Engineer: The target is a bacterial MoaD/ThiS family protein: MRFLLSNPFTKVAGKELELGLSHPVSLRELIGRLPSELVKMIHHGDSISDVELCAHVMFFNKVRLLRLDDFINDDDIVRVMLPPSGG

The starting design is a 90-residue minibinder: MKVVKKFLYAMVKVMPPMIAEDYRELLDELFAGEEEDPAKDRIALIILFGGMYYVRQGLLNPKEVLSPEEYEEFKRYRELAEIEMNKYLN

Here is the predicted structure of the unmutated complex.
Amino acid sequence: MRFLLSNPFTKVAGKELELGLSHPVSLRELIGRLPSELVKMIHHGDSISDVELCAHVMFFNKVRLLRLDDFINDDDIVRVMLPPSGG
Amino acid sequence: MKVVKKFLYAMVKVMPPMIAEDYRELLDELFAGEEEDPAKDRIALIILFGGMYYVRQGLLNPKEVLSPEEYEEFKRYRELAEIEMNKYLN
């Protein structure tokens, strides 16, 4: 699967990250596999809700805004953007 | 969706400069086709609703960022976009 990053995330991880998945995984689990500097920008705790996440970052696929418990397949492309307010 | 499109591009002018170009690029992708796409329309409406919410909460400040002429245009498009959005929600 591929993350397409936007500012400011590009400054720490570039425009794109690719992760190989052998099976569908939740967005919550997938976020935990990201580089630590990027994870720190996304959240700072062990427990996060969709509401707290949306205050800092939005994850989109082609169809919708993703929630933490949504499953991601190996062929998925996920766009990562700050909220319209800038976070 | 034509009114929603105009308002979304006006809202980009109110966004923090760091993210404004990223949202402009997203909007260009969402509206690039000539055919309506329900999935793209839903993403556009999520951005619209979020942006209007942030204006109401004072996290986006169109009156402080826009010139007087731009602010009157922004308000006009916001009103029209709210009417258009209600057609999709009901």
């Amino acid at each position: 699967m591929r993350f397409l990053l936007s500012n400011p995330f590009t400054k720490v991880a570039g425009k794109e990250l690719e992760l190989g998945l052998s099976h569908p995984v939740s967005l919550r689990e997938l976020i935990g596999r990201l580089p630590s500097e990027l994870v720190k920008m996304i959240h700072h705790g062990d427990s996060i809700s969709d509401v707290e996440l949306c205050a800092h970052v939005m994850f989109f696929n082609k169809v919708r805004l993703l929630r933490l418990d949504d499953f991601i397949n190996d062929d998925d492309i996920v766009r990562v953007m700050l909220p319209p307010s800038g976070g | 969706m034509k009114v929603v499109k105009k308002f979304l591009y006006a809202m980009v002018k109110v966004m923090p400069p760091m993210i404004a170009e990223d949202y402009r690029e997203l909007l260009d992708e969402l509206f690039a086709g000539e055919e309506e796409d329900p999935a793209k329309d839903r993403i556009a409406l999520i951005i619209l609703f979020g942006g209007m919410y942030y204006v109401r909460q004072g996290l986006l400040n169109p009156k402080e960022v826009l010139s007087p002429e731009e602010y009157e245009e922004f308000k006009r498009y916001r009103e029209l976009a709210e009417i258009e959005m209600n057609k999709y929600l009901n």

How does it sit?

Analyst: All structures and binding effects here are computed predictions, not measurements. On the binder's second helix, Met18 and Asp22 meet the target's Ser6 to Pro8 loop, Ile19 and Tyr23 lie along its Met81 to Pro84 stretch, and Leu26 and Glu29 reach its Arg79. The third helix covers target Phe60, Val63 and Leu65 and extends to the target's tail.

Engineer: The first round changes binder proline 16 to tyrosine and aspartate 22 to threonine. What happens?

Analyst: Loop residue Pro16 touches target Ser85, while Asp22 meets target Ser6 and hydrogen-bonds to the Asn7 backbone. The pair is predicted to weaken binding, so the starting design remains the reference, our best so far. No reliable pose emerges, and neither replacement can be singled out.

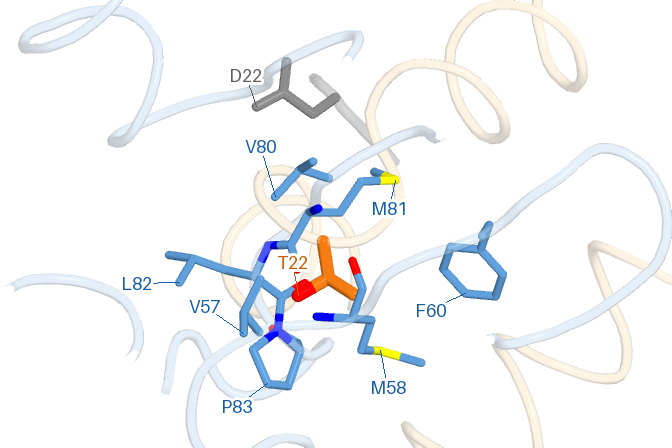
Aspartate 22 to threonine, overlaid on the earlier pose, with the old side chain gray, the new orange, and target residues including Phe60 and Met81 blue. These views use one predicted model apiece and draw its polar contacts as dashes; the text follows the consensus of the predictions, so the two can differ.

Engineer: And glutamate 35 to lysine?

Analyst: This loop residue has no stable target contact, and predicted binding is essentially unchanged. Lysine finds no partner either, so the reference stays.

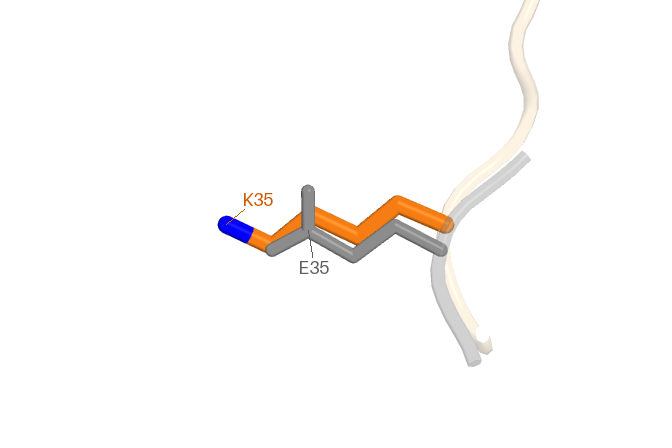
Glutamate 35 to lysine, with no target residue nearby.

Engineer: What about tyrosine 23 to lysine?

Analyst: Tyr23 rests against target Met81, Pro83 and Pro84 and hydrogen-bonds to the Leu82 backbone. Lysine is expected to reduce affinity. Its pose is uncertain, but a charge probably suits this nonpolar patch poorly.

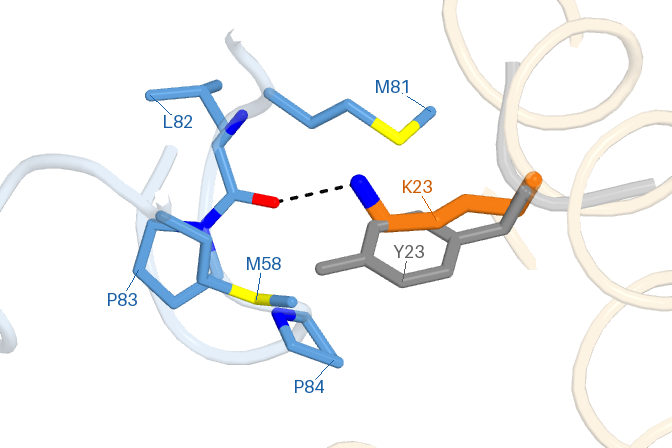
Tyrosine 23 to lysine beside target Met81 through Pro84.

Engineer: Methionine 18 to serine, with leucine 26 to isoleucine?

Analyst: Met18 touches target Pro8, and Leu26 lies against target Arg79 and Met81. Together the replacements are predicted to impair binding, leaving no dependable pose. Lost nonpolar surface or altered branching could be responsible.

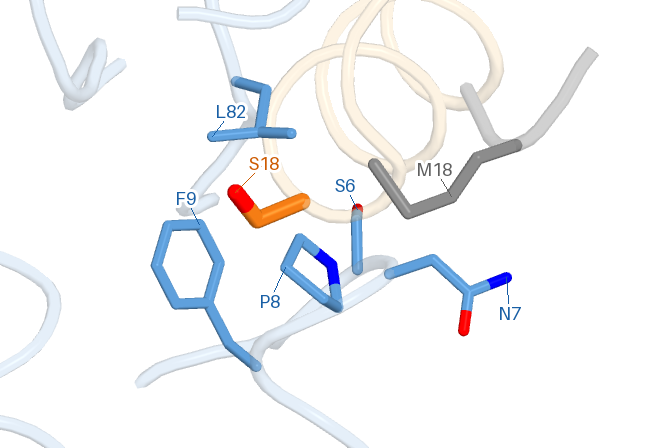
Methionine 18 to serine, overlaid on the earlier pose near target Asn7 and Pro8.

Engineer: How does leucine 60 to tyrosine fare?

Analyst: From a loop, Leu60 contacts target Pro84 and Ser85. Expected affinity is about level, so the reference holds. Tyrosine hydrogen-bonds to the target's Pro84 backbone, but binder Pro16 and Tyr54 lose tail contacts, perhaps cancelling the gain.

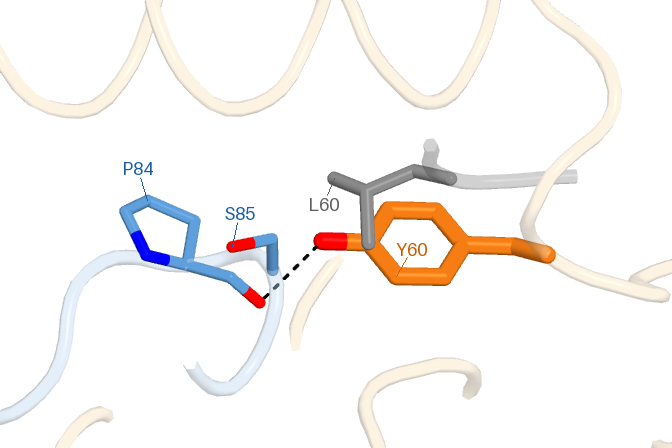
Leucine 60 to tyrosine beside target Pro84 and Ser85.

Engineer: Tyrosine 23 to histidine?

Analyst: This swaps the ring lying along target Met81 to Pro84 for a smaller, more polar one. It is expected to hurt binding. The binder cannot be placed reliably; histidine may cover the nonpolar surface less well.

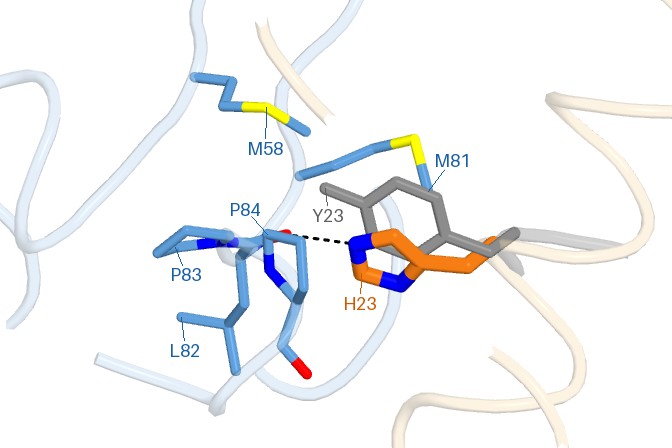
Tyrosine 23 to histidine near target Met58, Met81 and Pro84.

Engineer: What does aspartate 22 to histidine do?

Analyst: Asp22 sits against target Ser6 and the Asn7 backbone, and replacing it is predicted to weaken binding. Without a trustworthy pose, I can only infer that this loop prefers a compact hydrogen-bond acceptor.

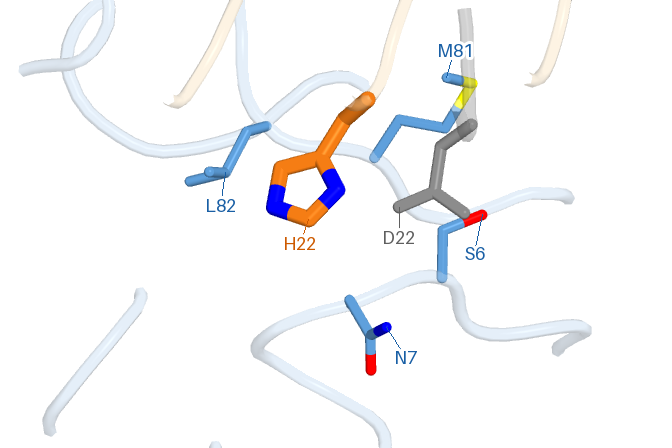
Aspartate 22 to histidine beside target Ser6 and Asn7.

Engineer: Glycine 33 to aspartate, plus arginine 78 to glutamate?

Analyst: Neither the loop glycine nor the fourth-helix arginine steadily touches the target. Predicted binding hardly moves. The new acids also stay out of contact and are not kept.

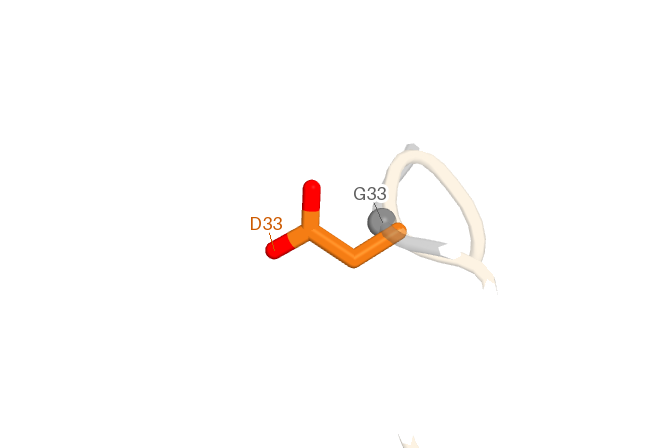
Glycine 33 to aspartate, with no target residue in range.

Engineer: And tyrosine 23 to isoleucine?

Analyst: That removes the ring on target Met81, Pro83 and Pro84, along with its bond to Leu82. It is predicted to strengthen binding greatly and becomes the reference. Isoleucine only grazes target Met58, Met81 and Leu82. Binder Met11, Ile47 and Tyr53 gain contacts with target Pro84, Met58 and Ser85 respectively, while others lapse, including binder Ile19 on target Pro84. A compact hydrophobic residue may let the helices resettle, though its own contacts don't explain the gain.

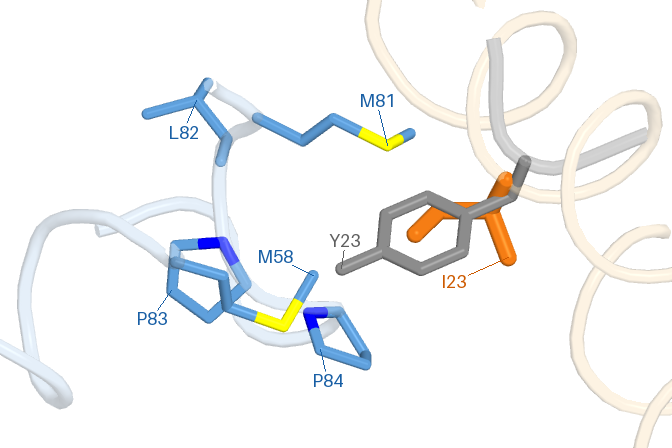
Tyrosine 23 to isoleucine near target Met58, Met81 and Leu82.

Engineer: Next is isoleucine 19 to leucine.

Analyst: Ile19 now rests on target Leu82. The replacement is expected to enhance affinity and is carried forward. Leucine keeps that contact and reaches target Pro84, probably because branching farther from the backbone fits the tail better.

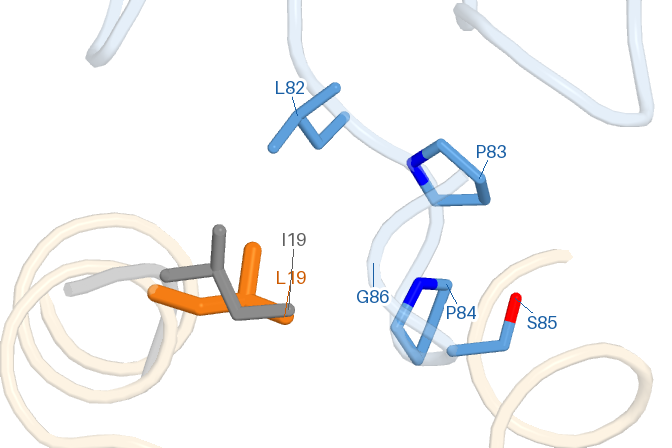
Isoleucine 19 to leucine beside target Leu82 through Gly86.

Engineer: Aspartate 22 to glutamine, with lysine 87 to arginine?

Analyst: Asp22 holds target Ser6 and Asn7, while fourth-helix Lys87 brushes target Arg67. This round is predicted to impair binding. Glutamine retains the backbone bond and arginine remains marginal, so local contacts explain little. Elsewhere, binder Arg42 loses its hydrogen bond to the target's Val63 backbone, which may matter.

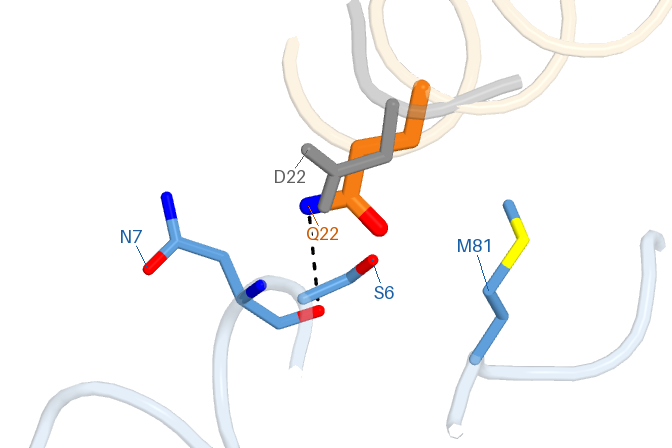
Aspartate 22 to glutamine near target Ser6, Asn7 and Met81.

Engineer: What about methionine 18 to leucine and isoleucine 23 to tyrosine?

Analyst: In the reference, Met18 touches target Asn7 and Lys11, and Ile23 skims target Met81 and Leu82. The combination is predicted to improve binding, and both are kept. Leu18 lies on target Asn7, while Tyr23 recovers its original packing and backbone bond. Tyrosine may fit better with leucines at binder positions 18 and 19, but neither replacement is isolated.

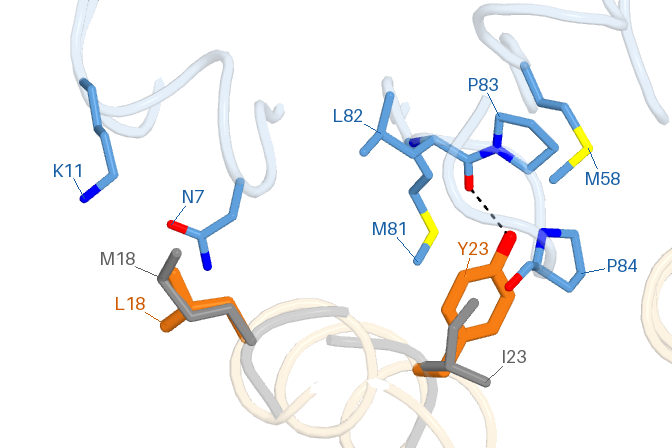
Methionine 18 to leucine and isoleucine 23 to tyrosine near target Asn7, Lys11 and Met81 through Pro84.

Engineer: Glycine 50 to proline?

Analyst: Gly50, in the third helix, just reaches target Pro84. Proline is expected to reduce affinity. It makes fuller contact there, but binder Leu19 loses target Leu82. Lacking a backbone amide hydrogen, proline may distort the helix.

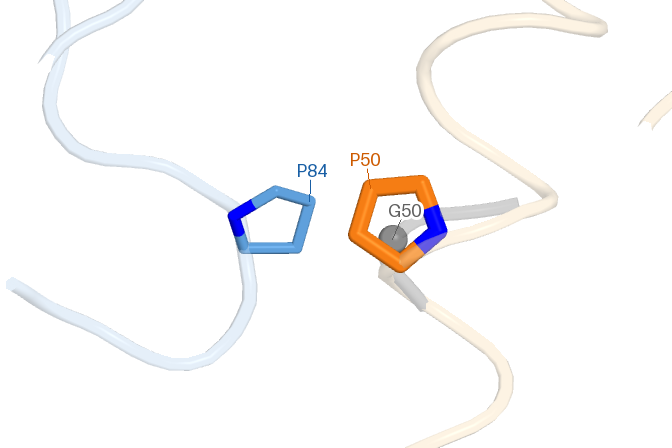
Glycine 50 to proline beside target Pro84.

Engineer: Alanine 39 to asparagine, together with tyrosine 88 to threonine?

Analyst: Third-helix Ala39 touches target Val63, and fourth-helix Tyr88 touches target Leu65. The pair is expected to help binding and gives the new reference. Both contacts persist, and binder Arg42 now leans on target Arg64. The target loop may seat better, through either replacement or both.

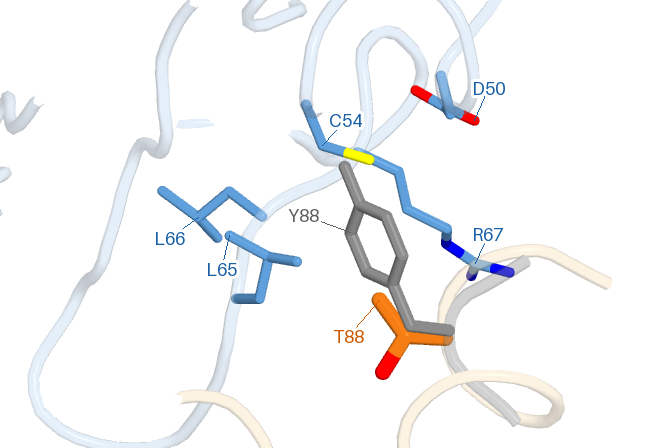
Tyrosine 88 to threonine near target Leu65 and Arg67.

Engineer: How about tyrosine 23 to asparagine and isoleucine 43 to histidine?

Analyst: Tyr23 lines the target's tail, and third-helix Ile43 nestles among target Phe60, Lys62, Val63 and Arg64. These replacements are predicted to weaken binding sharply. Asparagine scarcely reaches target Met81 and Pro84, and histidine keeps only Phe60. Making both sites polar likely costs hydrophobic packing.

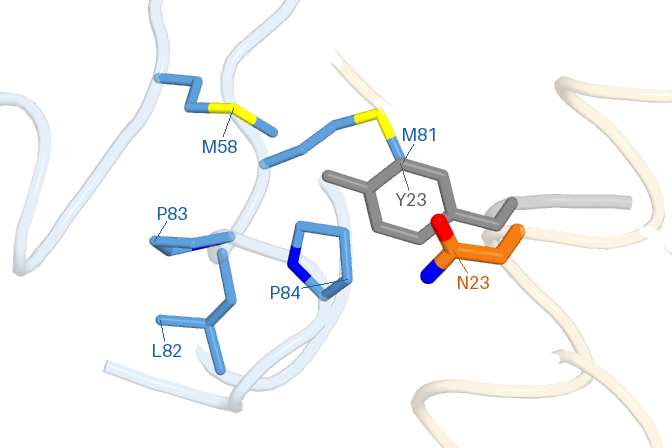
Tyrosine 23 to asparagine beside target Met81 through Pro84.

Engineer: Leucine 89 to proline?

Analyst: Leu89, in the fourth helix, lies against Asp50, Val51 and Cys54 on a target helix. The replacement is expected to hurt binding. Proline meets target Arg67 instead, and binder Leu18, Leu26 and Ile46 lose contacts, suggesting that leucine steadies the wider interface.

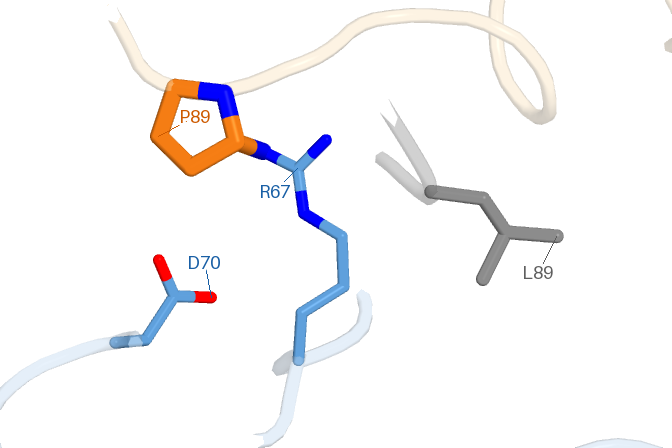
Leucine 89 to proline, with the old binder overlaid on the new pose near target Arg67 and Asp70.

Engineer: Glutamate 29 to histidine, plus isoleucine 43 to glutamate?

Analyst: Glu29 forms a salt bridge with target Arg79, and Ile43 sits against target Phe60 and the adjoining loop. The round is predicted to impair binding severely. The bridge disappears, Glu43 retains only target Phe60 and Arg64, and binder Asp22 loosens its hold on target Asn7. Breaking a charge pair and partly burying an acid could each contribute.

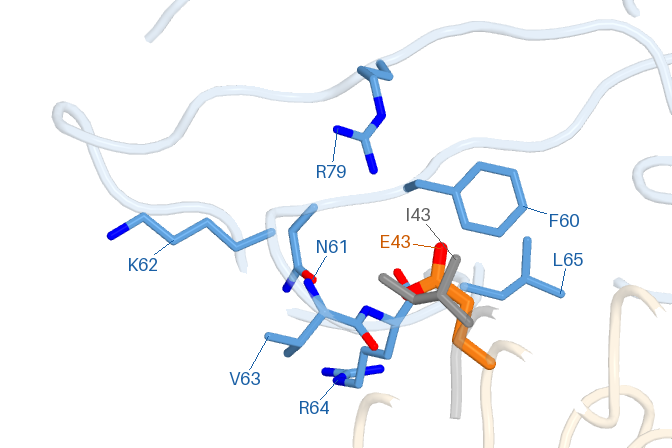
Isoleucine 43 to glutamate near target Phe60, Arg64 and Arg79.

Engineer: What follows from isoleucine 46 to glutamine?

Analyst: Ile46, on the third helix, contacts target Phe60 and Leu65. Predicted affinity is much the same, so isoleucine stays. Glutamine lies along target Arg64 and Leu65 and hydrogen-bonds to the latter's backbone, plausibly offsetting the lost Phe60 contact.

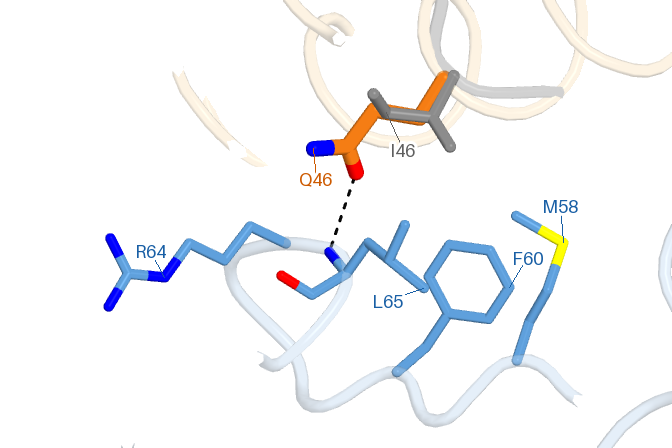
Isoleucine 46 to glutamine beside target Phe60, Arg64 and Leu65.

Engineer: And isoleucine 43 to tryptophan?

Analyst: Ile43 fits against target Phe60 and Lys62 through Arg64. Tryptophan is expected to reduce affinity. It keeps Phe60, reaches target Arg79 and hydrogen-bonds to the Asn61 backbone, but abandons the other loop contacts, while binder Ile46 loses target Leu65. The ring seems too bulky.

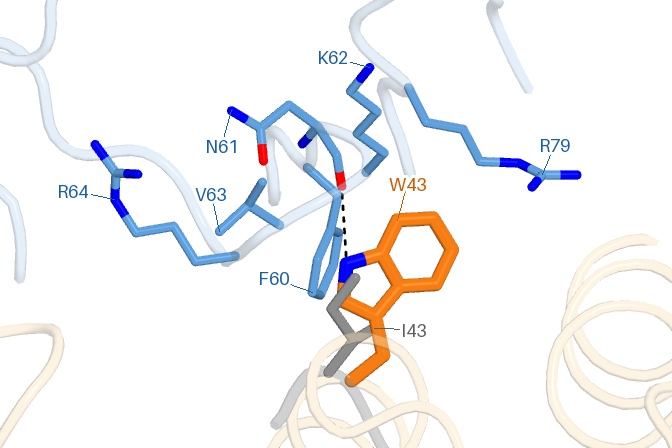
Isoleucine 43 to tryptophan near target Phe60, Asn61 and Arg79.

Engineer: Which design is best overall?

Analyst: The one carrying Leu18, Leu19, Asn39 and Thr88, with Tyr23 restored: MKVVKKFLYAMVKVMPPLLAEDYRELLDELFAGEEEDPNKDRIALIILFGGMYYVRQGLLNPKEVLSPEEYEEFKRYRELAEIEMNKTLN

It is predicted to bind far better than the start, with a confidently modelled interface.

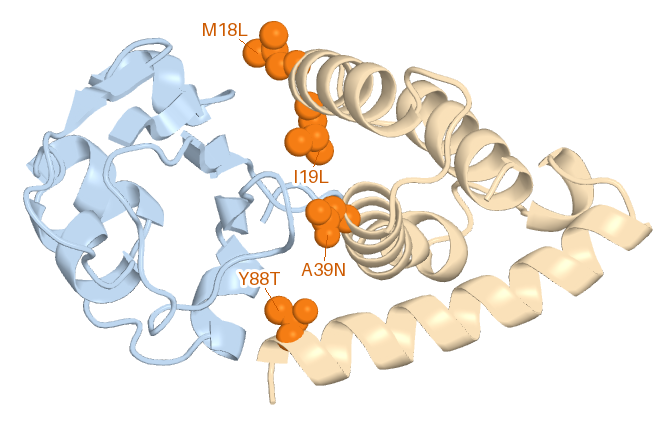
The final complex, with the target pale blue, the binder pale orange and side chains that differ from the start as orange spheres.

Engineer: So what does this target want from a binder?

Analyst: The predictions favor hydrophobic cover for the target's Met81 to Pro84 stretch: leucine at binder position 19, and tyrosine or isoleucine at 23, apparently depending on the neighbors. They favor medium-sized aliphatic side chains at binder position 43, against target Phe60 and its loop, and at 89, against the target helix.

Around that core, the preferred design keeps Asp22 bonded to target Asn7 and Glu29 paired with target Arg79. Support for binder Glu29, Leu18, Leu26, Asn39 and Thr88 comes only from paired replacements. Binder position 46 tolerates glutamine with a backbone hydrogen bond, and the charge changes away from the interface make little difference.

The predictions argue against lysine or smaller polar residues at binder position 23, histidine at 22, bulk and probably polarity at 43, and proline at helical positions 50 and 89.